# Designing a helical minibinder for a Brachyspira DUF2262 protein

A surface that mixes carboxylates with exposed tyrosines and leucines poses a double problem. Its charged groups are costly to take out of water unless they find new partners, while its rings and aliphatic side chains offer contact only to a complementary shape. Such a site occurs on our target, a DUF2262 domain-containing protein from Brachyspira, and the binder is a helical miniprotein of 90 residues. Nothing here is measured: all structures and outcomes are computed predictions.

The target sequence, possibly a single domain of the protein: MKDKDIMDIEVYQIKSNKWQIIKEEKNIILKLLAYKLSSWADDTYLKVIINKETKLKNIIIEWNCADLVFETHKTFFKFDNELPDNLDCKASEDKKSSIIIDADYVYYNLLDYNLLIARSSLEKSKTTRIFDISKFREVVKNIN

The starting binder: MSEEQEKIFRKAYRLLKKLERFFKRKGQHRELKEVERILRELVSVEDPTPEFLEEIIRKISAVLRKNPPARKKYSKEFERIVRSYEKARR

This is the structural model for those sequences.
Amino acid sequence: MKDKDIMDIEVYQIKSNKWQIIKEEKNIILKLLAYKLSSWADDTYLKVIINKETKLKNIIIEWNCADLVFETHKTFFKFDNELPDNLDCKASEDKKSSIIIDADYVYYNLLDYNLLIARSSLEKSKTTRIFDISKFREVVKNIN
Amino acid sequence: MSEEQEKIFRKAYRLLKKLERFFKRKGQHRELKEVERILRELVSVEDPTPEFLEEIIRKISAVLRKNPPARKKYSKEFERIVRSYEKARR
Repeated sequence: MKDKDIMDIEVYQIKSNKWQIIKEEKNIILKLLAYKLSSWADDTYLKVIINKETKLKNIIIEWNCADLVFETHKTFFKFDNELPDNLDCKASEDKKSSIIIDADYVYYNLLDYNLLIARSSLEKSKTTRIFDISKFREVVKNIN
Repeated sequence: MSEEQEKIFRKAYRLLKKLERFFKRKGQHRELKEVERILRELVSVEDPTPEFLEEIIRKISAVLRKNPPARKKYSKEFERIVRSYEKARR
């Protein structure tokens, strides 16, 4: 891949592949911090919310750095070296998060790939975030 | 299903969803309906056999053969599915 938007990973000061597991009464929340250019950058999270009883998934990108411009929008998803997708999303009420409409599609990609590049149009600019998703399979296997 | 069969299922699901979006964008309703039929078939089976997965793969192959723009875009992804299936059968 030679696209200039695939950033040199060495420029990021904070890189995490550790999923935080938050167990609630009805849901398990798996939460992953995006790569950060510096300690002062906003924290963007990828969240996978799994209903314990139904196994239904809800997948959210919490951008947290600016507002989403449109309630209905597309988010660019690129998994490893696969062809990118522009996926339908809804904005959260506070406009800080993208809620993925086709959660199963993204969930199946998270199980099979190592790196995710996500981009959406936020107020003032397009915002790109990088997630090391390589540990997702291991985490899902261990949570029952 | 074995872990290998689950992975083939996920790969087929993802490719079919990509084809669904592709044909929807291009307004190719006949092809869209066929992809939707294959998707419903795939998700309706609780414990797919290897023979079932092979049938799904053949149906995807037929869709790609009949649509050169889709074939051009997705042939490498499809070939990876076929190789994964063949490897799992050994």

In the starting model, binder helix 1 lies against a target helix carrying Tyr105, Tyr108 and Asp112, and also reaches the target's Asp102 in a loop and Asp85 in a strand. Binder helix 4 meets a target loop at Glu82 and Leu83. Each candidate is made from, and compared with, the best design so far, which we call the baseline.

## Phe9→Leu

The Phe9→Leu variant is predicted to bind the target worse, so the baseline stands. On binder helix 1, Phe9 rests against target Tyr108, whereas leucine finds no lasting contact. Binder Tyr13 also loses touch with target Asp104, and binder Arg14 no longer lies against target Tyr108. Leucine is hydrophobic too, so the missing property is probably the reach or flat face of a ring.

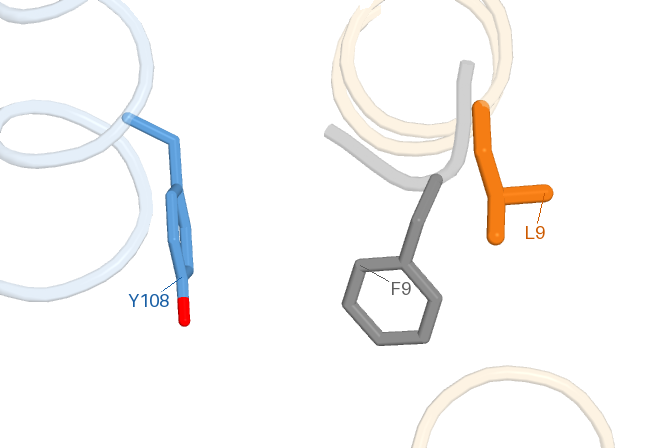
Binder Phe9→Leu beside target Tyr108, with the old side chain in gray, the new one in orange and the target residue in blue. Throughout, dashed lines are the polar contacts of just the one model drawn; the text follows the consensus of the predictions, so the two can differ.

## Glu51→Asp

According to the structural model, Glu51→Asp leaves binding essentially unaffected, and it is not adopted. The change shortens an acidic side chain on binder helix 3, where neither version makes steady contact with the target.

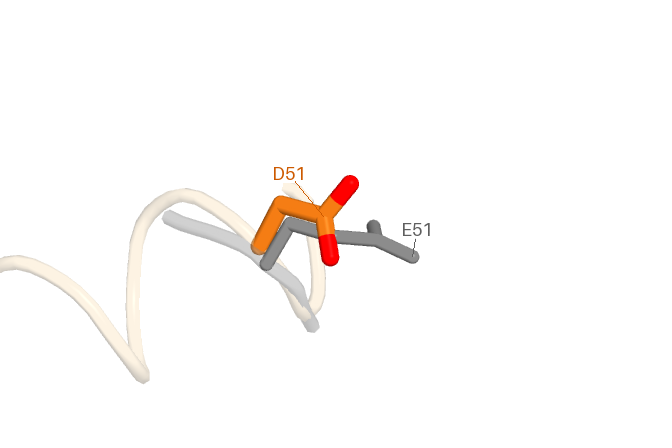
Binder Glu51→Asp, with no target residue near enough to draw.

## Glu77→Asn

The binder bearing Glu77→Asn outperforms the baseline in the prediction and replaces it. Glu77, on binder helix 4, holds a negative charge close to target Glu82, while the neutral asparagine only grazes that residue. Relief of repulsion is the likely benefit. Binder Lys18 may contribute as well, since it trades simple packing against target Tyr105 for a salt bridge to target Asp85 and hydrogen bonds to the target's Tyr105 and Leu83 backbone.

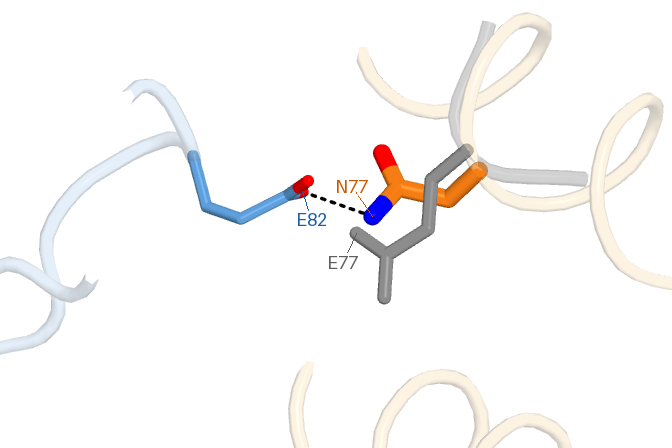
Binder Glu77→Asn beside target Glu82.

## Arg14→Asp

With Arg14→Asp, the binder is expected to bind far less tightly, and the change is dropped. Arg14, on binder helix 1, lies among the target's Tyr105, Tyr108, Asn109 and Asp112, with a hydrogen bond to the Tyr108 backbone and a salt bridge to Asp112. The variant cannot be placed reliably on the target, so its contacts are unknown. A plausible cause is the arrival of a carboxylate beside target Asp112.

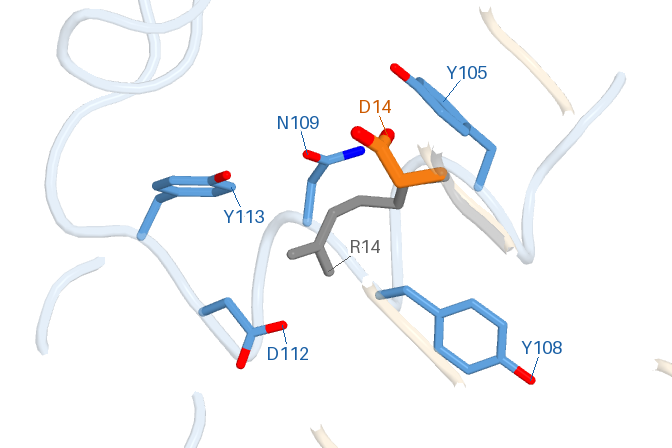
Binder Arg14→Asp laid onto the baseline's pose, with target Tyr105, Tyr108, Asn109, Asp112 and Tyr113.

## Ser75→Gln

The Ser75→Gln variant, set against the baseline, is computed to be a roughly equivalent binder, and serine stays. Although binder helix 4 reaches the target, neither polar side chain engages it from this position.

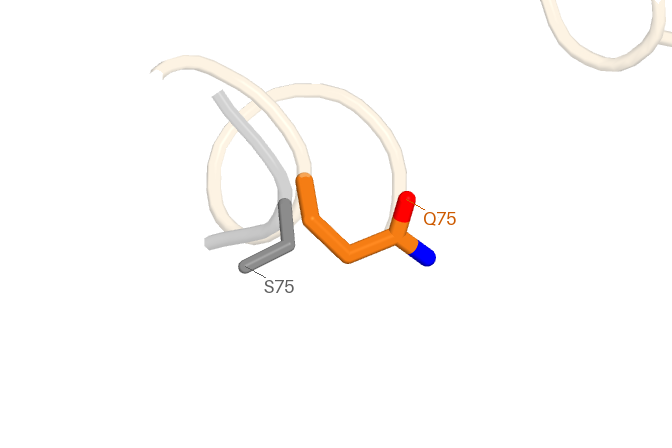
Binder Ser75→Gln, with no target residue in drawing range.

## Arg83→Ala

The Arg83→Ala variant is predicted to associate about as readily as the baseline and is not carried forward. Neither residue at this position on binder helix 4 holds a target contact, which may explain why losing a positive charge matters so little, even against an acidic site.

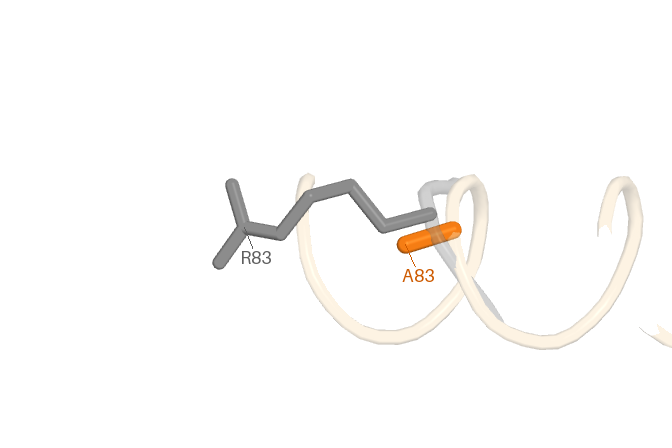
Binder Arg83→Ala, with no target residue close enough to show.

## Tyr13→Lys

The Tyr13→Lys variant binds much worse in the model, so tyrosine remains. From binder helix 1, Tyr13 nestles against the target's Asp104, Tyr105 and Tyr108. With lysine, no dependable binding arrangement emerges. A positive charge might seem suitable near an aspartate, but a flexible chain apparently cannot replace the broad surface of the ring.

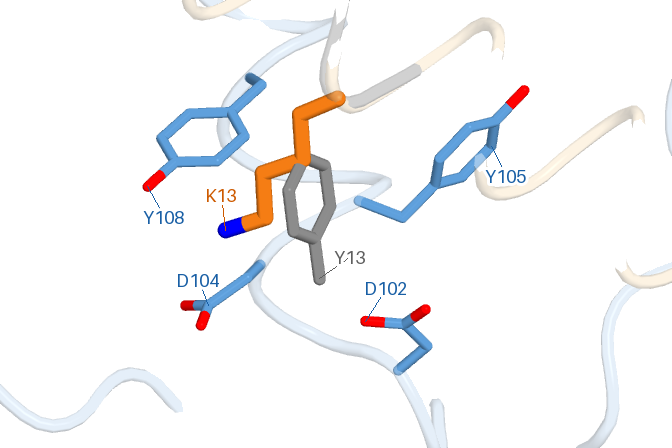
Binder Tyr13→Lys superimposed on the baseline's pose, with target Asp102, Asp104, Tyr105 and Tyr108.

## Arg21→Lys

According to the structural model, Arg21→Lys greatly decreases binding, and the baseline is unchanged. Arg21, on binder helix 1, touches the target's Asp85, Leu87 and Tyr105, forming a salt bridge with Asp85 and a hydrogen bond with Tyr105. Lysine keeps the salt bridge and finds the backbone of target Asn86, but gives up the rest. Binder Lys18 also loses its hydrogen bond to the target Leu83 backbone. Charge alone seems insufficient here: arginine's flat guanidinium can serve several partners in a way that a compact ammonium group cannot.

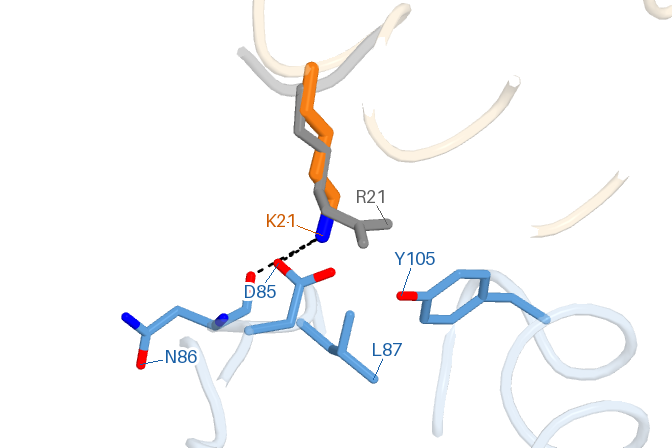
Binder Arg21→Lys among target Asp85, Asn86, Leu87 and Tyr105.

## Arg10→Gln

The binder bearing Arg10→Gln is predicted to perform like the baseline, which is retained. Arg10, on binder helix 1, lies over the target's Tyr108 and Leu111 and pairs with its Asp112, but also approaches the like charge of target Arg137. Glutamine keeps only the Tyr108 contact, while binder Arg14 and Lys18 rearrange their hydrogen bonds. The lost attraction and the lost repulsion may roughly cancel.

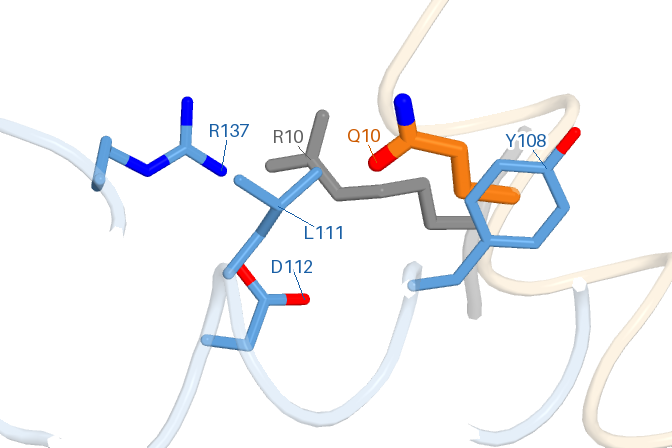
Binder Arg10→Gln with target Tyr108, Leu111, Asp112 and Arg137.

## Tyr74→Trp

With Tyr74→Trp, the binder is expected to bind more tightly, and this change joins Glu77→Asn in the baseline. Tyr74, on binder helix 4, leans on target Leu83, yet the larger tryptophan only brushes it. Binder Lys18 and Lys73 lose their contacts with that leucine too. The modelled contacts therefore do not explain the gain.

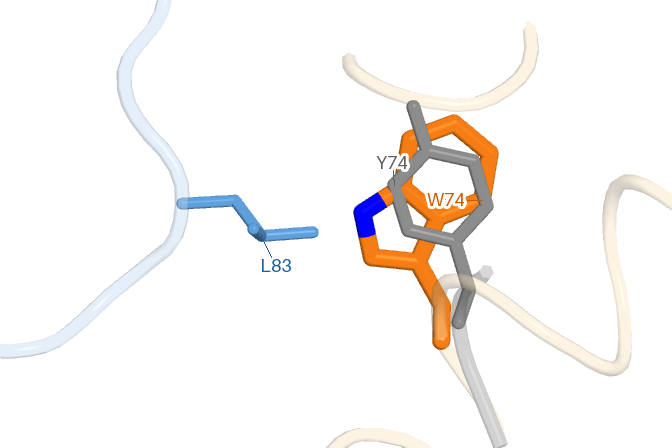
Binder Tyr74→Trp beside target Leu83.

## Lys18→Ile

The Lys18→Ile variant, set against the baseline, is a weaker binder in the prediction and is discarded. Lys18, on binder helix 1, makes a salt bridge to target Asp85 and a hydrogen bond to target Tyr105. Isoleucine offers only nonpolar contact with that tyrosine, and binder Arg14 stops resting against target Tyr108. The hydrophobic contact apparently does not repay the lost polar interactions.

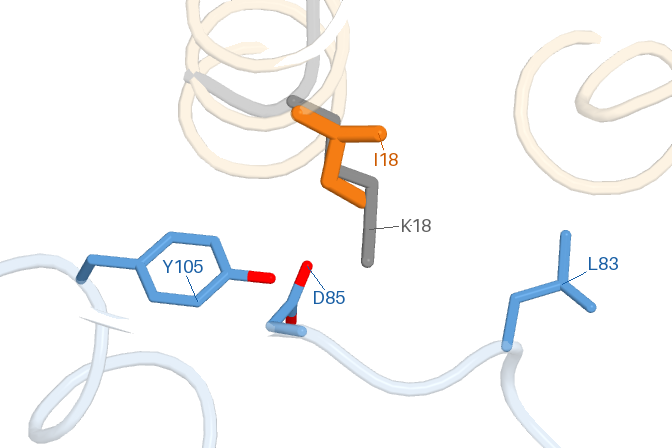
Binder Lys18→Ile with target Leu83, Asp85 and Tyr105.

## Arg10→His

The Arg10→His variant is computed to associate far less readily than the baseline, so arginine stays. Histidine still touches the target's Tyr108 and Leu111, with a hydrogen bond to target Asp112 in place of the salt bridge. Binder Glu6 gains a salt bridge to target Arg137, and binder Arg14 shifts from the target's Tyr108 toward its Asn109 and Tyr113. Since neutral glutamine is tolerated, lost charge is an inadequate explanation. The rigid imidazole may disturb the local fit, although the contacts leave the size of the penalty unexplained.

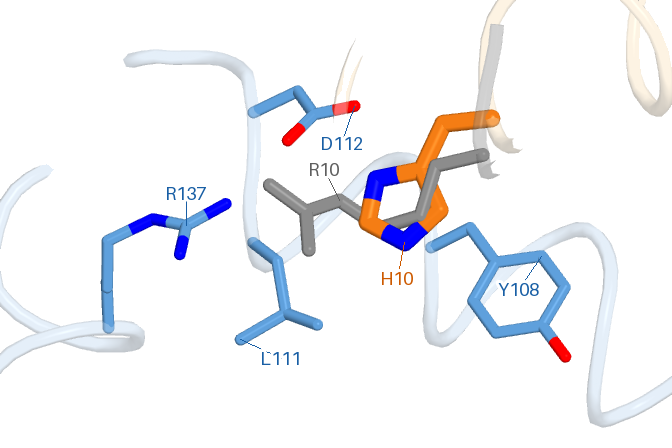
Binder Arg10→His with target Tyr108, Leu111, Asp112 and Arg137.

## Lys18→Tyr

The Lys18→Tyr variant is predicted to bind much worse and is set aside. The lysine's bonds to target Asp85 and Tyr105 disappear, and the new ring merely skims these residues and the target's Glu82 and Leu83. Binder Arg14 again draws away from target Tyr108. Together with the isoleucine result, this suggests that the position suits a slender, positive hydrogen-bond donor better than a bulky neutral group.

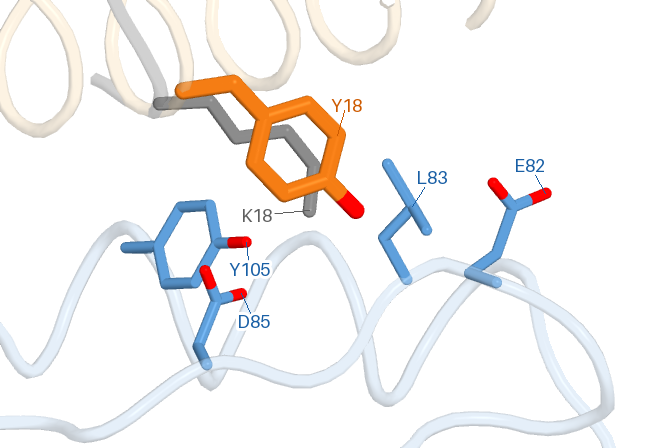
Binder Lys18→Tyr with target Glu82, Leu83, Asp85 and Tyr105.

## Arg14→Lys

According to the structural model, Arg14→Lys decreases binding, and the baseline holds. Lysine preserves the salt bridge to target Asp112 and still touches the target's Tyr105, Tyr108 and Asn109, but lacks the hydrogen bond to the Tyr108 backbone and the close packing against Asp112. Binder Lys73 and Trp74 settle against target Leu83 without making up the difference. We can infer that keeping the charge does not ensure a good fit at this position.

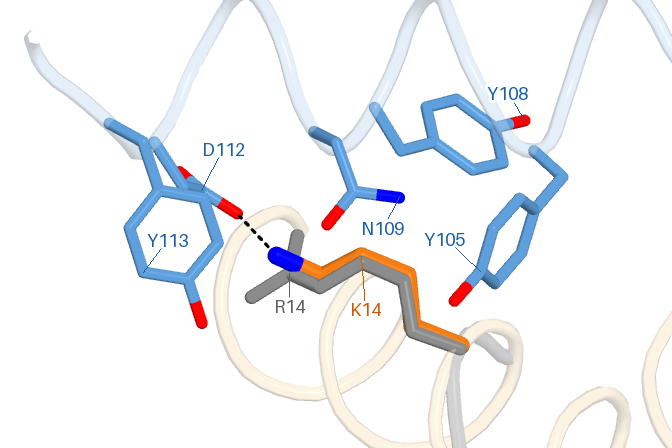
Binder Arg14→Lys among target Tyr105, Tyr108, Asn109, Asp112 and Tyr113.

## Lys7→Gln

The binder bearing Lys7→Gln performs like the baseline in the prediction and is not adopted. Lys7, on binder helix 1, sits near the positive target Arg137, with which glutamine makes only glancing contact. Removing this like-charge pairing brings no clear benefit, perhaps because water already screens the flexible side chains.

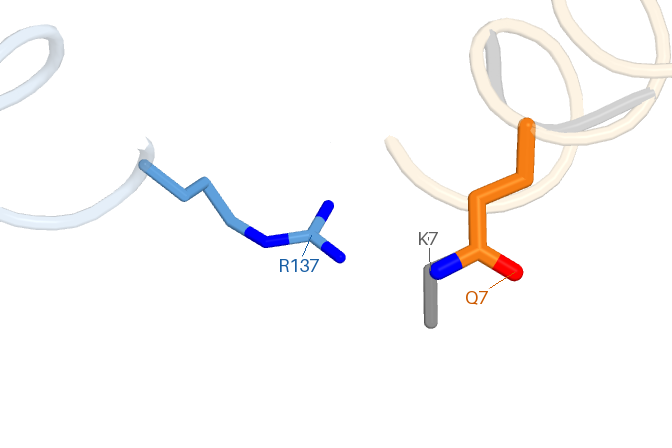
Binder Lys7→Gln beside target Arg137.

## Arg14→Val

With Arg14→Val, the binder is expected to bind more tightly, and this candidate becomes the baseline. Valine sits against the target's Tyr105 and Asn109, giving up arginine's contacts with target Tyr108 and Asp112, salt bridge included. A small nonpolar group may fit here without the cost of desolvating and immobilizing a long charged chain. That reading also accommodates the other changes: lysine would pay a similar cost to arginine for less return, and aspartate would put negative charge beside an acid.

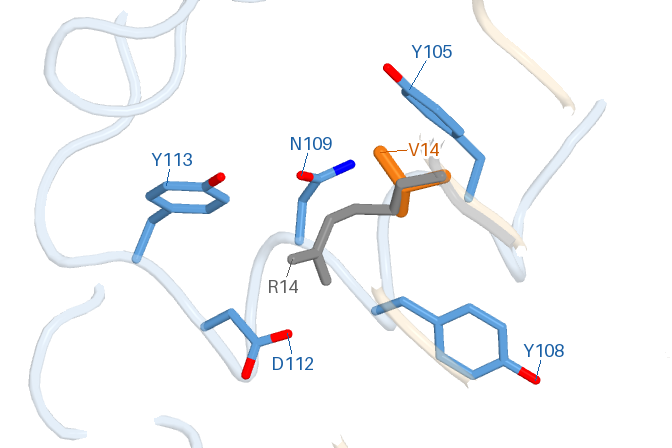
Binder Arg14→Val among target Tyr105, Tyr108, Asn109, Asp112 and Tyr113.

## Tyr13→Gln

The Tyr13→Gln variant, set against the baseline, is predicted to be a far weaker binder and is dropped. Binder Tyr13 now makes a hydrogen bond to target Asp102 while lying against the target's Asp104, Tyr105 and Tyr108. With glutamine, the model settles on no trustworthy complex. Both glutamine and lysine can donate hydrogen bonds, so their shared deficiency is probably the missing aromatic ring.

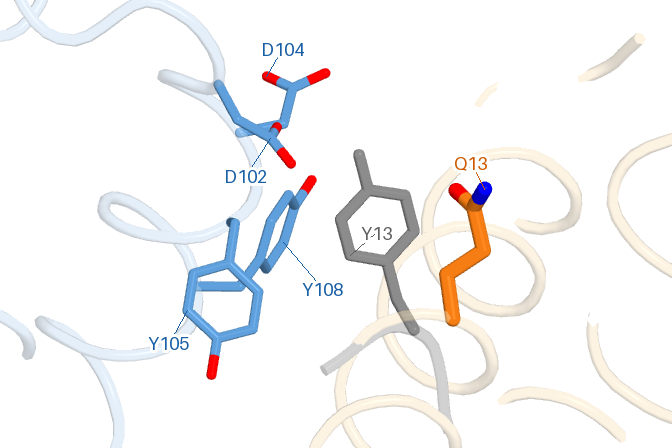
Binder Tyr13→Gln laid onto the baseline's pose, with target Asp102, Asp104, Tyr105 and Tyr108.

## Phe9→Tyr

The Phe9→Tyr variant is expected to associate about as readily as the baseline, so phenylalanine stays. Either ring rests against target Tyr108, and the added hydroxyl finds no target partner. Compared with the leucine result, this supports the idea that the ring is what matters here.

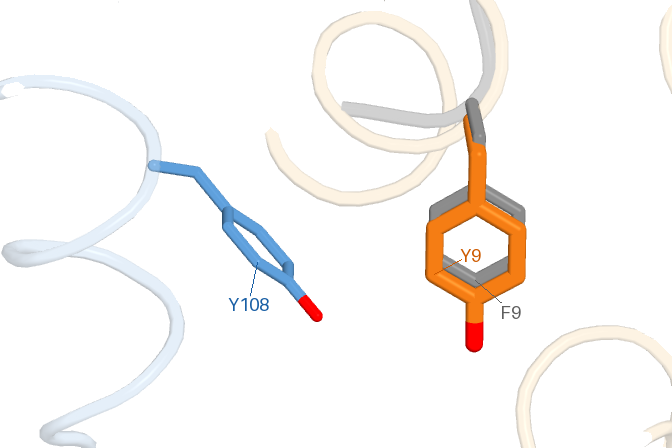
Binder Phe9→Tyr beside target Tyr108.

## Arg21→Ile

The Arg21→Ile variant binds much worse in the model and is not kept. Arginine links the target's Asp85 and Tyr105, whereas the short, nonpolar isoleucine has no persistent contact with the target. Binder Lys18 regains its hydrogen bond to the target Leu83 backbone, evidently too little to compensate. As with lysine at position 21, the likely loss is the reach and bonding geometry of the guanidinium.

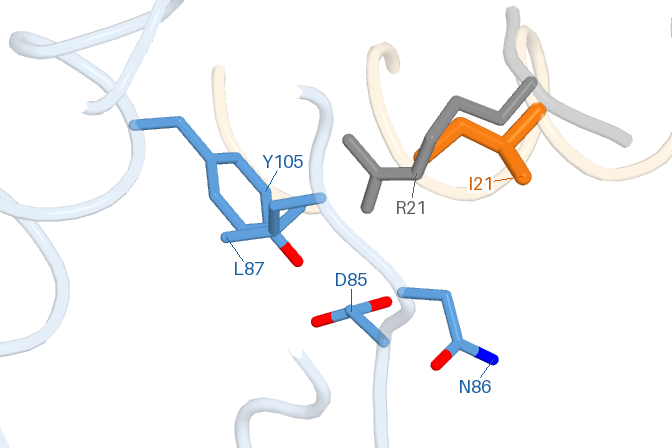
Binder Arg21→Ile with target Asp85, Asn86, Leu87 and Tyr105.

## The final design: Arg14→Val/Tyr74→Trp/Glu77→Asn

The best design overall carries Arg14→Val/Tyr74→Trp/Glu77→Asn. It is predicted to bind far better than the starting binder, and its interface is modelled with confidence.

The final sequence: MSEEQEKIFRKAYVLLKKLERFFKRKGQHRELKEVERILRELVSVEDPTPEFLEEIIRKISAVLRKNPPARKKWSKNFERIVRSYEKARR

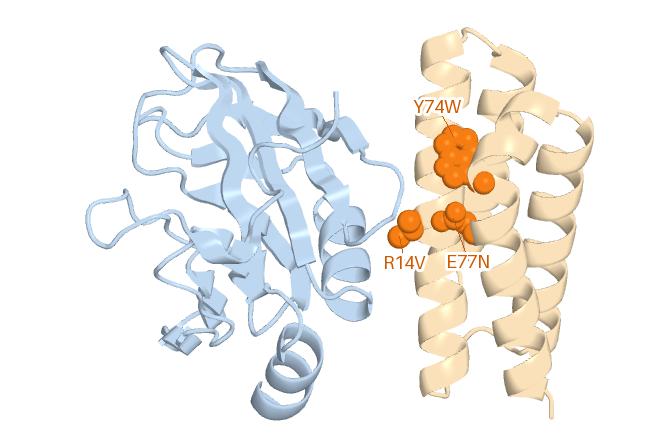
The whole final complex, with the target in pale blue, the binder in pale orange and the side chains that differ from the start as orange spheres.

## What this target wants from a binder

The predictions favor an interface carried by binder helix 1, with aromatic and nonpolar side chains against the target's tyrosines. Binder Tyr13 is central, lying against target Tyr105 and Tyr108 and bonding to target Asp102. Binder position 9 prefers a ring, either phenylalanine or tyrosine. At binder position 14, compact valine against target Tyr105 and Asn109 is the best of the residues tried.

Around this core, the predictions favor well-placed positive groups, above all binder Lys18 and Arg21, each engaging target Asp85 and Tyr105. Binder position 10 accepts arginine or glutamine. The final model also pairs binder Glu3, Lys17 and Arg80 with target Lys141, Asp102 and Glu82, respectively, although no candidate tests these positions. On binder helix 4, neutral Asn77 is favored and ends up hydrogen-bonded to target Glu82, while Trp74 is favored for reasons the contacts do not reveal. The changes tried at binder positions 7, 51, 75 and 83 make little difference.

The predictions argue against placing acids beside target Glu82 or Asp112, removing the rings at binder positions 9 and 13, and putting histidine at binder position 10 or bulky neutral residues at 18 and 21. They also disfavor lysine as a stand-in for arginine at binder positions 14 and 21, where the salt bridge survives but predicted binding falls.